An isoleucine sits on a target loop just ahead of a β-strand, where both a helix and a strand of the binder reach it. The target is a UBC core domain-containing protein from Bilateria. The binder, a 75-residue minibinder, pairs its third strand with that target strand and rests its sheet against a neighbouring helix. All structures and binding changes here are computed from predicted interfaces, not measured.

Target: VKEDRNPEIFTPETIYENRIYSLKIECGPKYPEAPPFVRFVTKINMNGVNSSNGVVDPRAISVLAKWQNSYSIKVVLQELRRLMMSKENMKLPQPPEGQCYSN

Starting design: EEEERELIIELDEEEDVEGLSPAEIRRRARERLERIRRERREEGEEEGVYYVFIQSWRRLEDGGEEYLVFLAPAQ

Computed backbone of the complex, before any changes:
Amino acid sequence: VKEDRNPEIFTPETIYENRIYSLKIECGPKYPEAPPFVRFVTKINMNGVNSSNGVVDPRAISVLAKWQNSYSIKVVLQELRRLMMSKENMKLPQPPEGQCYSN
Amino acid sequence: EEEERELIIELDEEEDVEGLSPAEIRRRARERLERIRRERREEGEEEGVYYVFIQSWRRLEDGGEEYLVFLAPAQ
């Protein structure tokens, strides 16, 4: 790979960078009074996400565990991004990109 | 603290993904991401943002909604 003149895109901060993850987010009939149900469709190794089915454990994600009815899908996604940056997640070995959980 | 400086969530129009393989869905999402990144770079957008877009959604029988969402963490 040839280096470009823009070196500030130099080292990935996390192992999740340059990957695209897909998720299904179910906003049930009580949303936003109740938190959404969140699961990854593409396989991911991340604390708080069940490695067998991709379900995001609401007890492991503070926004979901301490849900407020002023929150939205945006806040949930921001929190997932923040956790990817955390020390316990940022360098976890990942499954091959693009593999999906079975439904 | 730091979320507002590095986070831009873009919601895009739905795209029909029914019947597509996971690889094709991922490829289309990457093409959309590359287009969005190119447009933002041409506009002088700051680095460190990640992109989110809704690929599709459907109404559930219980009255709720389900969204298929892509998350592309920034470099």
């Amino acid at each position: 790979v040839k280096e470009d003149r823009n070196p500030e895109i130099f080292t990935p901060e996390t192992i999740y960078e340059n990957r695209i993850y897909s998720l299904k987010i179910e906003c049930g009939p009580k949303y936003p009074e109740a938190p959404p149900f969140v699961r990854f469709v593409t396989k991911i190794n991340m604390n708080g996400v069940n490695s067998s089915n991709g379900v995001v454990d609401p007890r492991a994600i503070s926004v979901l565990a301490k849900w407020q009815n002023s929150y939205s899908i945006k806040v949930v996604l921001q929190e997932l991004r923040r956790l990817m940056m955390s020390k316990e997640n940022m360098k976890l070995p990942q499954p091959p990109e693009g593999q999906c959980y079975s439904n | 603290e730091e979320e507002e400086r590095e986070l831009i969530i873009e919601l895009d129009e739905e795209e029909d993904v029914e019947g597509l393989s996971p690889a094709e869905i991922r490829r289309r999402a990457r093409e959309r991401l590359e287009r969005i990144r190119r447009e933002r770079r041409e506009e002088g957008e700051e680095e460190g943002v990640y992109y989110v877009f809704i690929q599709s959604w459907r109404r559930l029988e219980d009255g709720g909604e389900e969204y298929l969402v892509f998350l592309a963490p920034a470099q």

The first variant combines V52A, G64R and E65W. Binder Val52, on the second strand, rests on target Leu77. On the third, Gly64 grazes target Cys27 through Pro29, and Glu65 pairs with the Cys27 backbone. After these substitutions, predicted affinity is higher, and this becomes the working design. Arg64 forms a salt bridge with target Glu26, Trp65 keeps the backbone bond, and Ala52 only brushes Leu77. Binder Asp62 also no longer sits near Glu26. Better charge matching may explain the gain, though no substitution is isolated.

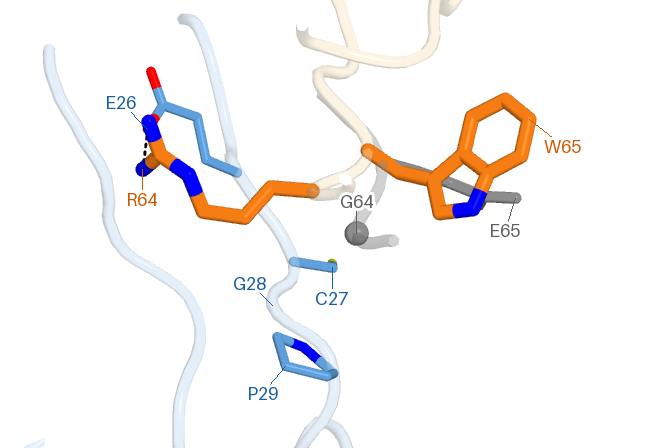
G64R and E65W by target Glu26 to Pro29, with old side chains gray, new ones orange and target residues blue. Throughout, dashed lines are the polar contacts of just the one model drawn; only those that persist from model to model count as bonds in the text.

A72G removes a third-strand methyl group that lightly touches target Arg19. Versus the working design, this variant is predicted to be a far weaker binder. It has no reliable placement on the target. So slight a contact hardly explains that; glycine may instead loosen the strand.

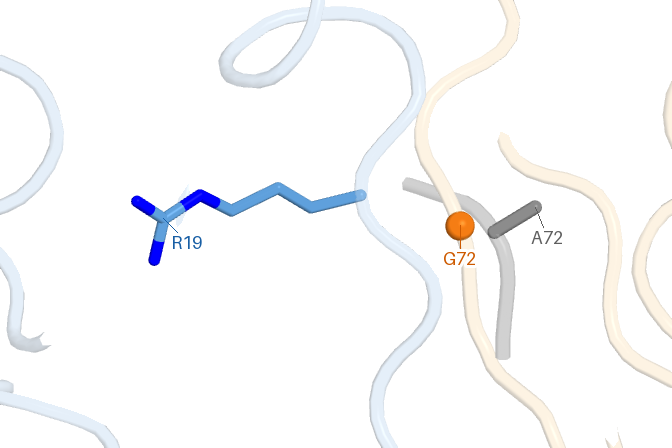
A72G beside target Arg19.

I9N, E66D and F70N come together. Binder Ile9 lies on target Lys74, Glu66 forms a salt bridge with target Lys24, and Phe70 covers target Ser22 and Ile20, the loop isoleucine. The predicted effect is much weaker binding. No convincing complex emerges, and either the lost hydrophobic surface or the shortened acid could be responsible.

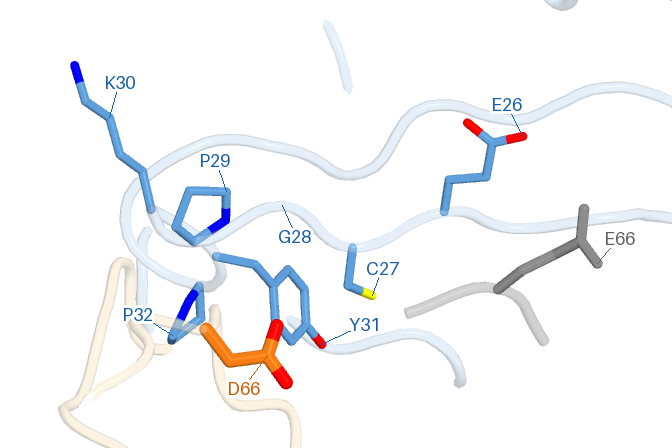
E66D laid onto the earlier pose, near target Glu26 and Cys27.

Y50E replaces a second-strand tyrosine lying against target Arg81. Its predicted status is diminished affinity versus the working design. Despite its complementary charge, Glu50 finds no lasting partner, and binder Arg5 stops packing against Arg81. The arginine seems to prefer a flat ring alongside it.

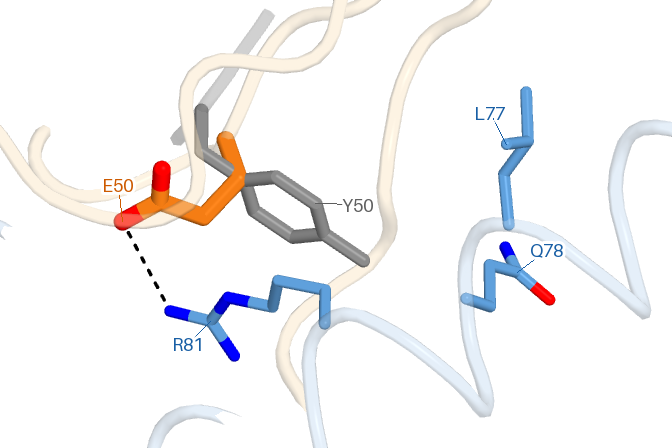
Y50E facing target Leu77, Gln78 and Arg81.

E61P and A74Q alter binder loops, where Glu61 has no steady contact and Ala74 touches target Tyr16. After the pair, computed affinity is higher, and both are carried forward. Gln74 hydrogen-bonds to the backbone of target Glu13 and lies against Glu13, Tyr16 and Glu17. That longer polar reach plausibly helps, although Pro61, still off the interface, might contribute by stiffening its loop.

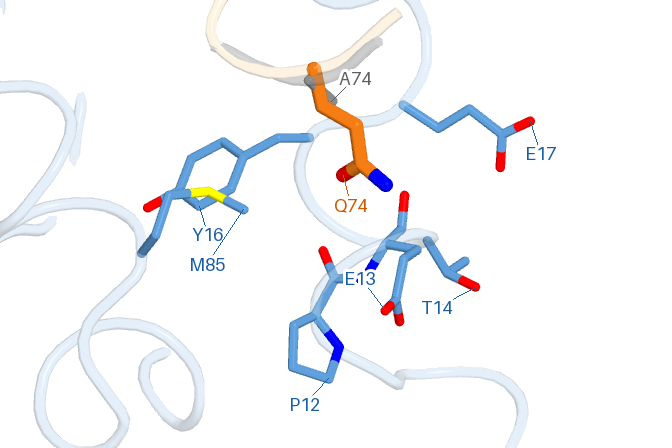
A74Q among target Glu13, Thr14, Tyr16 and Glu17.

Q55R changes a second-strand residue with no regular partner, while E66M replaces the acid paired with target Lys24. Against the working design, this is expected to be much the weaker binder. Its docking is uncertain. Methionine cannot form the salt bridge, but the added arginine may share the blame.

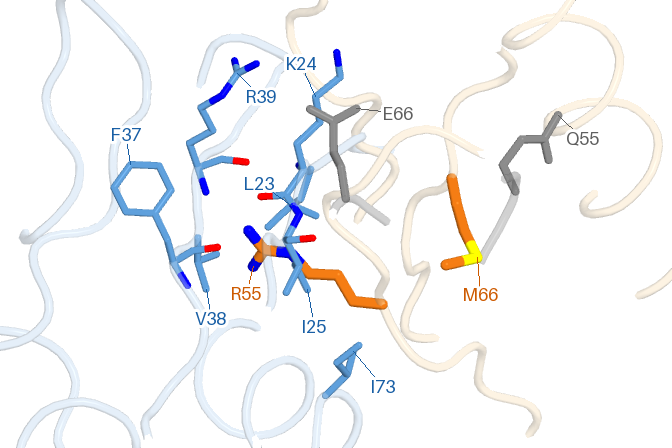
E66M and Q55R laid onto the earlier pose, near target Lys24, Phe37 and Arg39.

R5Y, R64K and E66D change the binder residues touching target Arg81, Glu26 and Lys24, respectively. The expected effect is that binding gets far weaker, and no dependable binding mode appears. Lys64 and Asp66 preserve charge, so reach and geometry may matter, though Tyr5 clouds that reading.

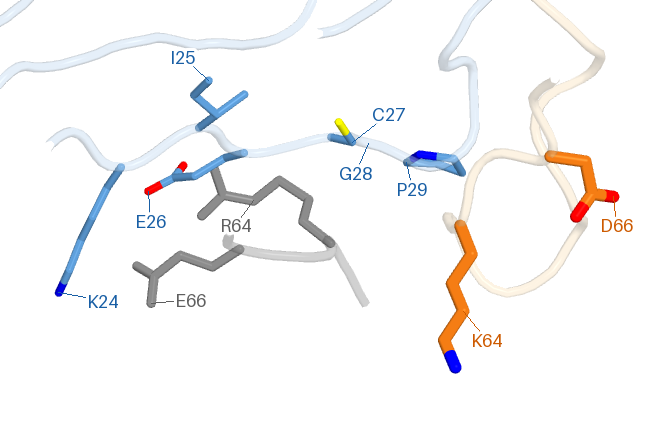
E66D and R64K laid onto the earlier pose, along target Lys24 to Pro29.

R26Q and F70A both border target Ile20. Binder Arg26, on the first helix, packs against it, bonds to its backbone and forms a salt bridge with target Glu97; Phe70 meets it from the strand. Predicted affinity is roughly retained, and the working design stays unchanged. Gln26 keeps the backbone bond and hydrogen-bonds to Glu97, while Ala70 scarcely reaches Ile20. The aromatic ring appears dispensable, at least in this pairing.

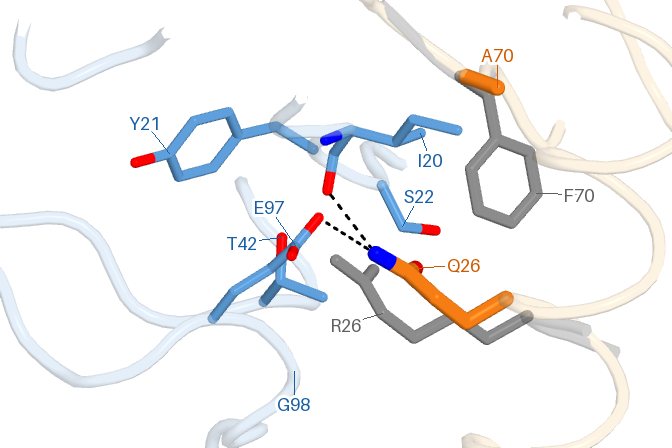
R26Q and F70A around target Ile20, Ser22 and Glu97.

E66K reverses the binder charge lying against target Lys24 and Glu26. After this substitution, modelled affinity is far lower, with no trustworthy pose. A lysine might have suited Glu26, so the result suggests that pairing with Lys24 matters more, consistent with the aspartate and methionine variants.

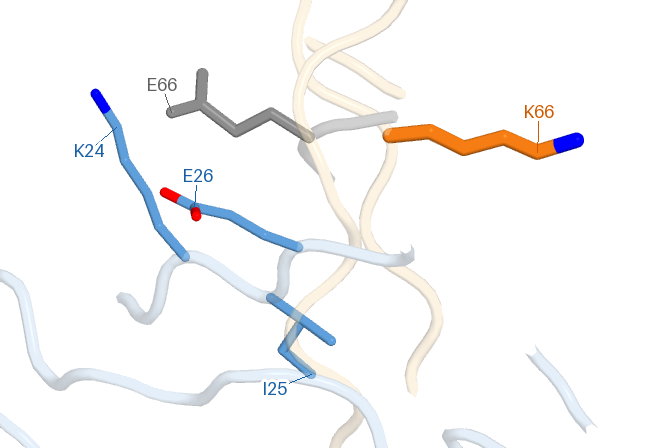
E66K laid onto the earlier pose, opposite target Lys24, Ile25 and Glu26.

Y50D replaces the ring on target Arg81, and Q75R the terminal glutamine that skims target Glu17 and Asn18. Compared with the working design, this variant is predicted to bind far more weakly. Asp50 does form a salt bridge with Arg81, but binder Pro73 loses its backbone hydrogen bond to that arginine, and Arg75 makes little contact. As with Y50E, an acid seems a poor exchange for the ring, though Q75R may add to the loss.

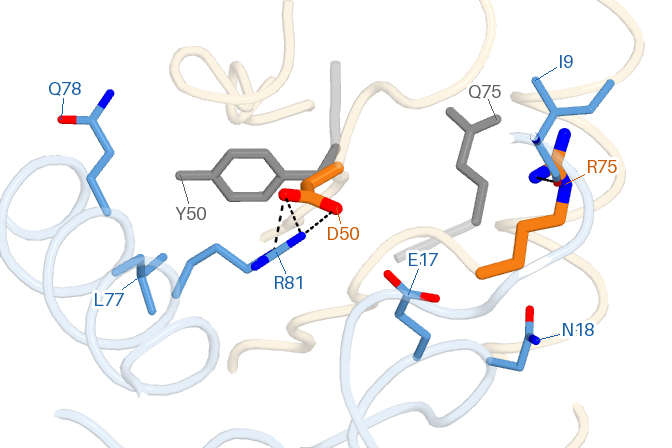
Q75R and Y50D with target Glu17, Asn18 and Arg81.

L68F enlarges a third-strand side chain resting on target Lys24. The modelled effect is a large loss of binding. Phe68 also reaches target Ser22, but the binder shifts, pulling its Arg5 and Ile9 off Arg81 and Lys74 in the target helix. The ring apparently fits only at the expense of contacts elsewhere.

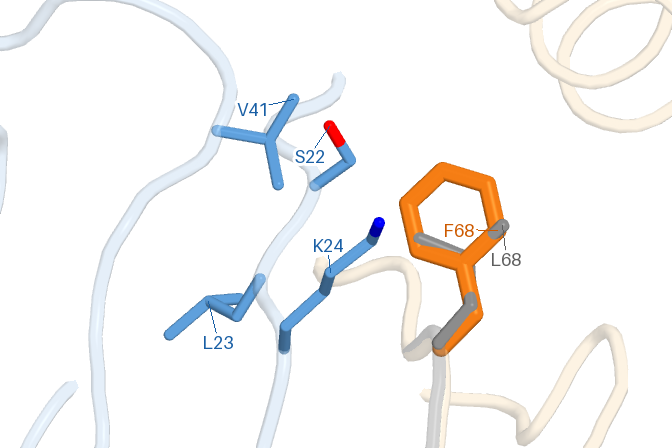
L68F beside target Ser22, Lys24 and Val41.

A23E, Y67K and Q74A are made together. Binder Ala23, in the first helix, has no stable contact; Tyr67 pairs with the target Ile25 backbone and nestles against Cys27 and Ile73; Gln74 holds the target's Glu13 loop. The computed status is sharply diminished affinity, without a well-defined complex. Lysine in a hydrophobic patch is a reasonable suspect, as is the loss of the glutamine.

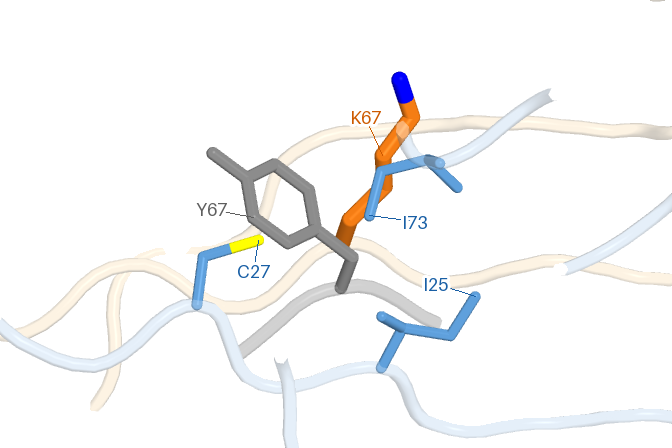
Y67K near target Ile25, Cys27 and Ile73.

V69L lengthens a third-strand valine that bonds to the target Leu23 backbone and sits against Ile25 and Leu77. After V69L, predicted affinity is much lower. The binder cannot be placed with confidence, perhaps because leucine crowds this space and favors a strand less than valine does.

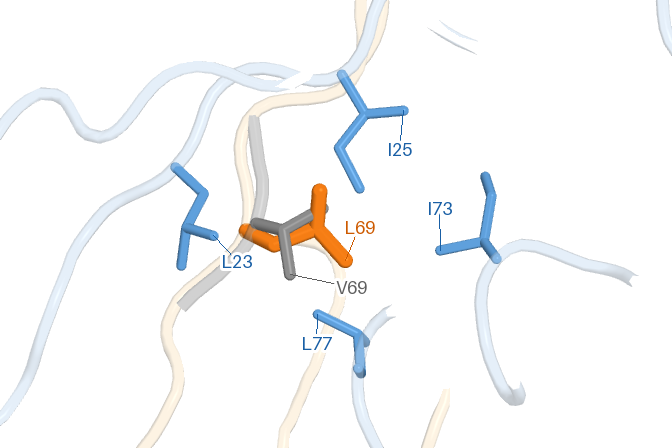
V69L among target Leu23, Ile25, Ile73 and Leu77.

Y50W puts a larger ring where tyrosine meets target Arg81. Versus the working design, it is expected to be the weaker binder. Trp50 additionally reaches target Tyr16, Met84 and Met85, but binder Pro73 loses its hold on Arg81 and Met84. The indole seems to compete with the proline for room.

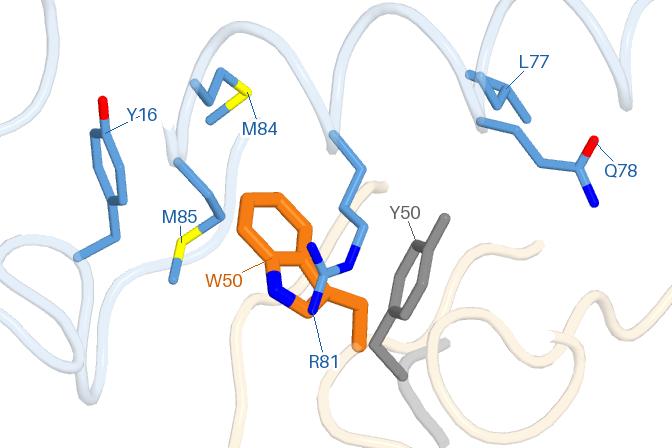
Y50W with target Tyr16, Arg81, Met84 and Met85.

L71R changes the third-strand leucine whose backbone pairs with target Tyr21. The predicted effect is that binding gets much weaker. No credible arrangement is found, possibly because the charge would be buried near target Leu23 and Met84.

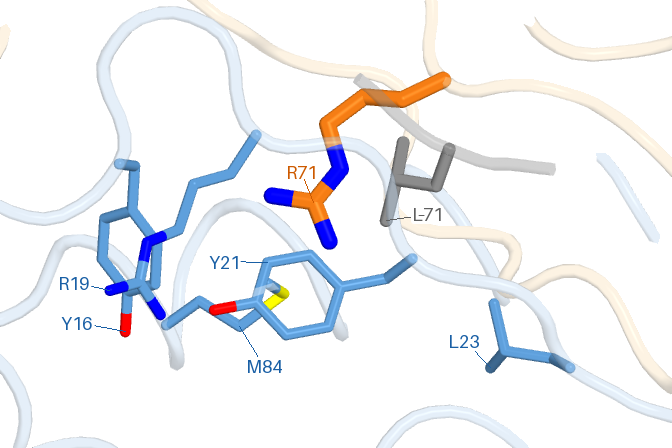
L71R laid onto the earlier pose, near target Tyr21, Leu23 and Met84.

V69Q puts an amide where valine contacts target Ile25 and Leu77. Its modelled status is greatly diminished affinity, and the docking is unresolved. Together with V69L, this suggests a snug nonpolar site that rejects longer side chains.

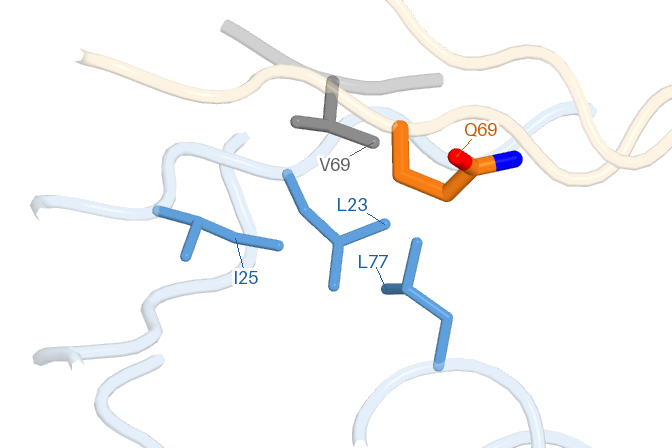
V69Q among target Leu23, Ile25 and Leu77.

L33N replaces a first-helix leucine that only grazes target Ile20. After this change, expected affinity is far lower, with no settled pose. The target contacts do not explain it; the leucine may support the binder's own fold.

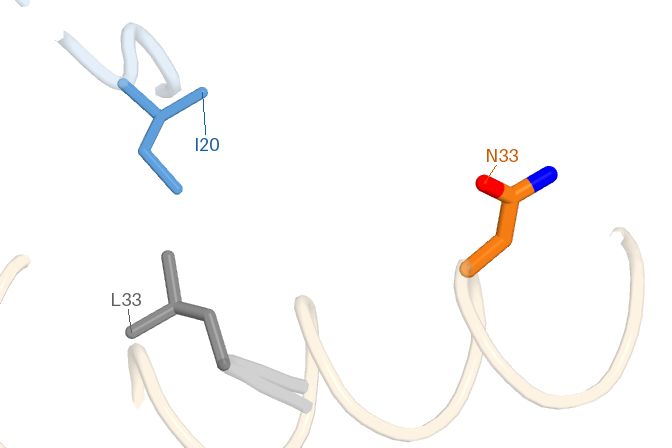
L33N laid onto the earlier pose, beside target Ile20.

F70V trims the side chain lying across target Ile20 and Ser22. Versus the working design, this variant is predicted to be the stronger binder, and it is kept. Val70 gives up Ser22 but stays against Ile20, which alanine hardly reached. A β-branched residue plausibly suits the strand while supplying enough hydrophobic contact.

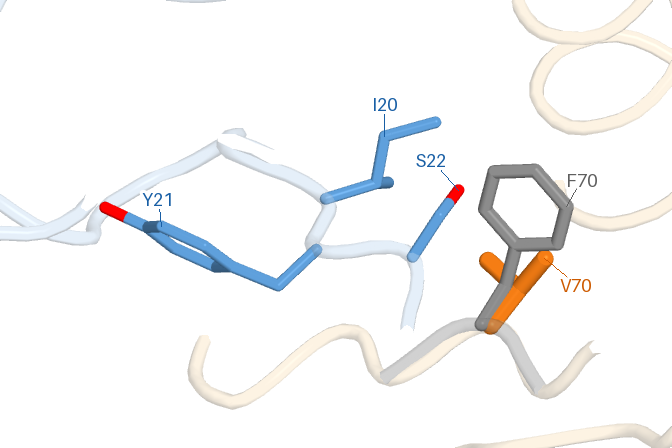
F70V beside target Ile20, Tyr21 and Ser22.

The best design overall carries V52A, E61P, G64R, E65W, F70V and A74Q. Its interface is confidently modelled, and it is predicted to bind far better than the start.

Final design: EEEERELIIELDEEEDVEGLSPAEIRRRARERLERIRRERREEGEEEGVYYAFIQSWRRLPDGRWEYLVVLAPQQ

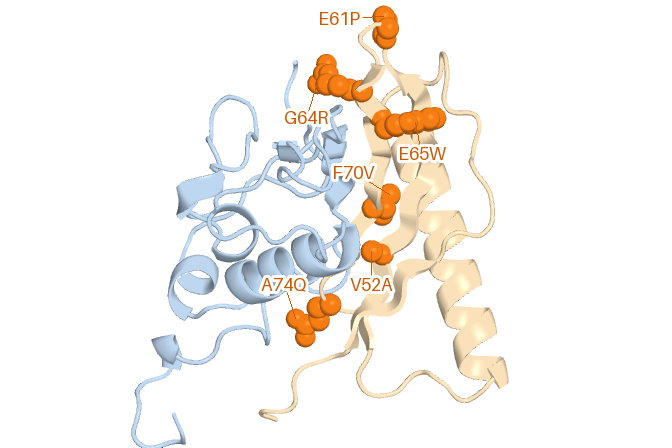
The final complex, with the target pale blue, the binder pale orange and side chains that differ from the start as orange spheres.

The predictions favor a binder that extends the target's sheet, with binder positions 65, 67, 69 and 71 bonding to the backbones of target Cys27, Ile25, Leu23 and Tyr21. Along that strand they prefer modest nonpolar side chains: leucine at 68 and 71, valine at 69 and 70, and alanine at 72. They also favor glutamate at 66 against target Lys24, tyrosine at 50 against target Arg81, and leucine at 33 in the helix flanking target Ile20. Binder Arg64 by target Glu26, Tyr67 on target Ile73 and Gln74 along the target loop around Thr14 look useful too, though that evidence comes from combined substitutions. The predictions argue against extra bulk at 50, 68 or 69, an acid at 50, positive charge at 66 or 71, polar residues at 33 or 69, and glycine at 72.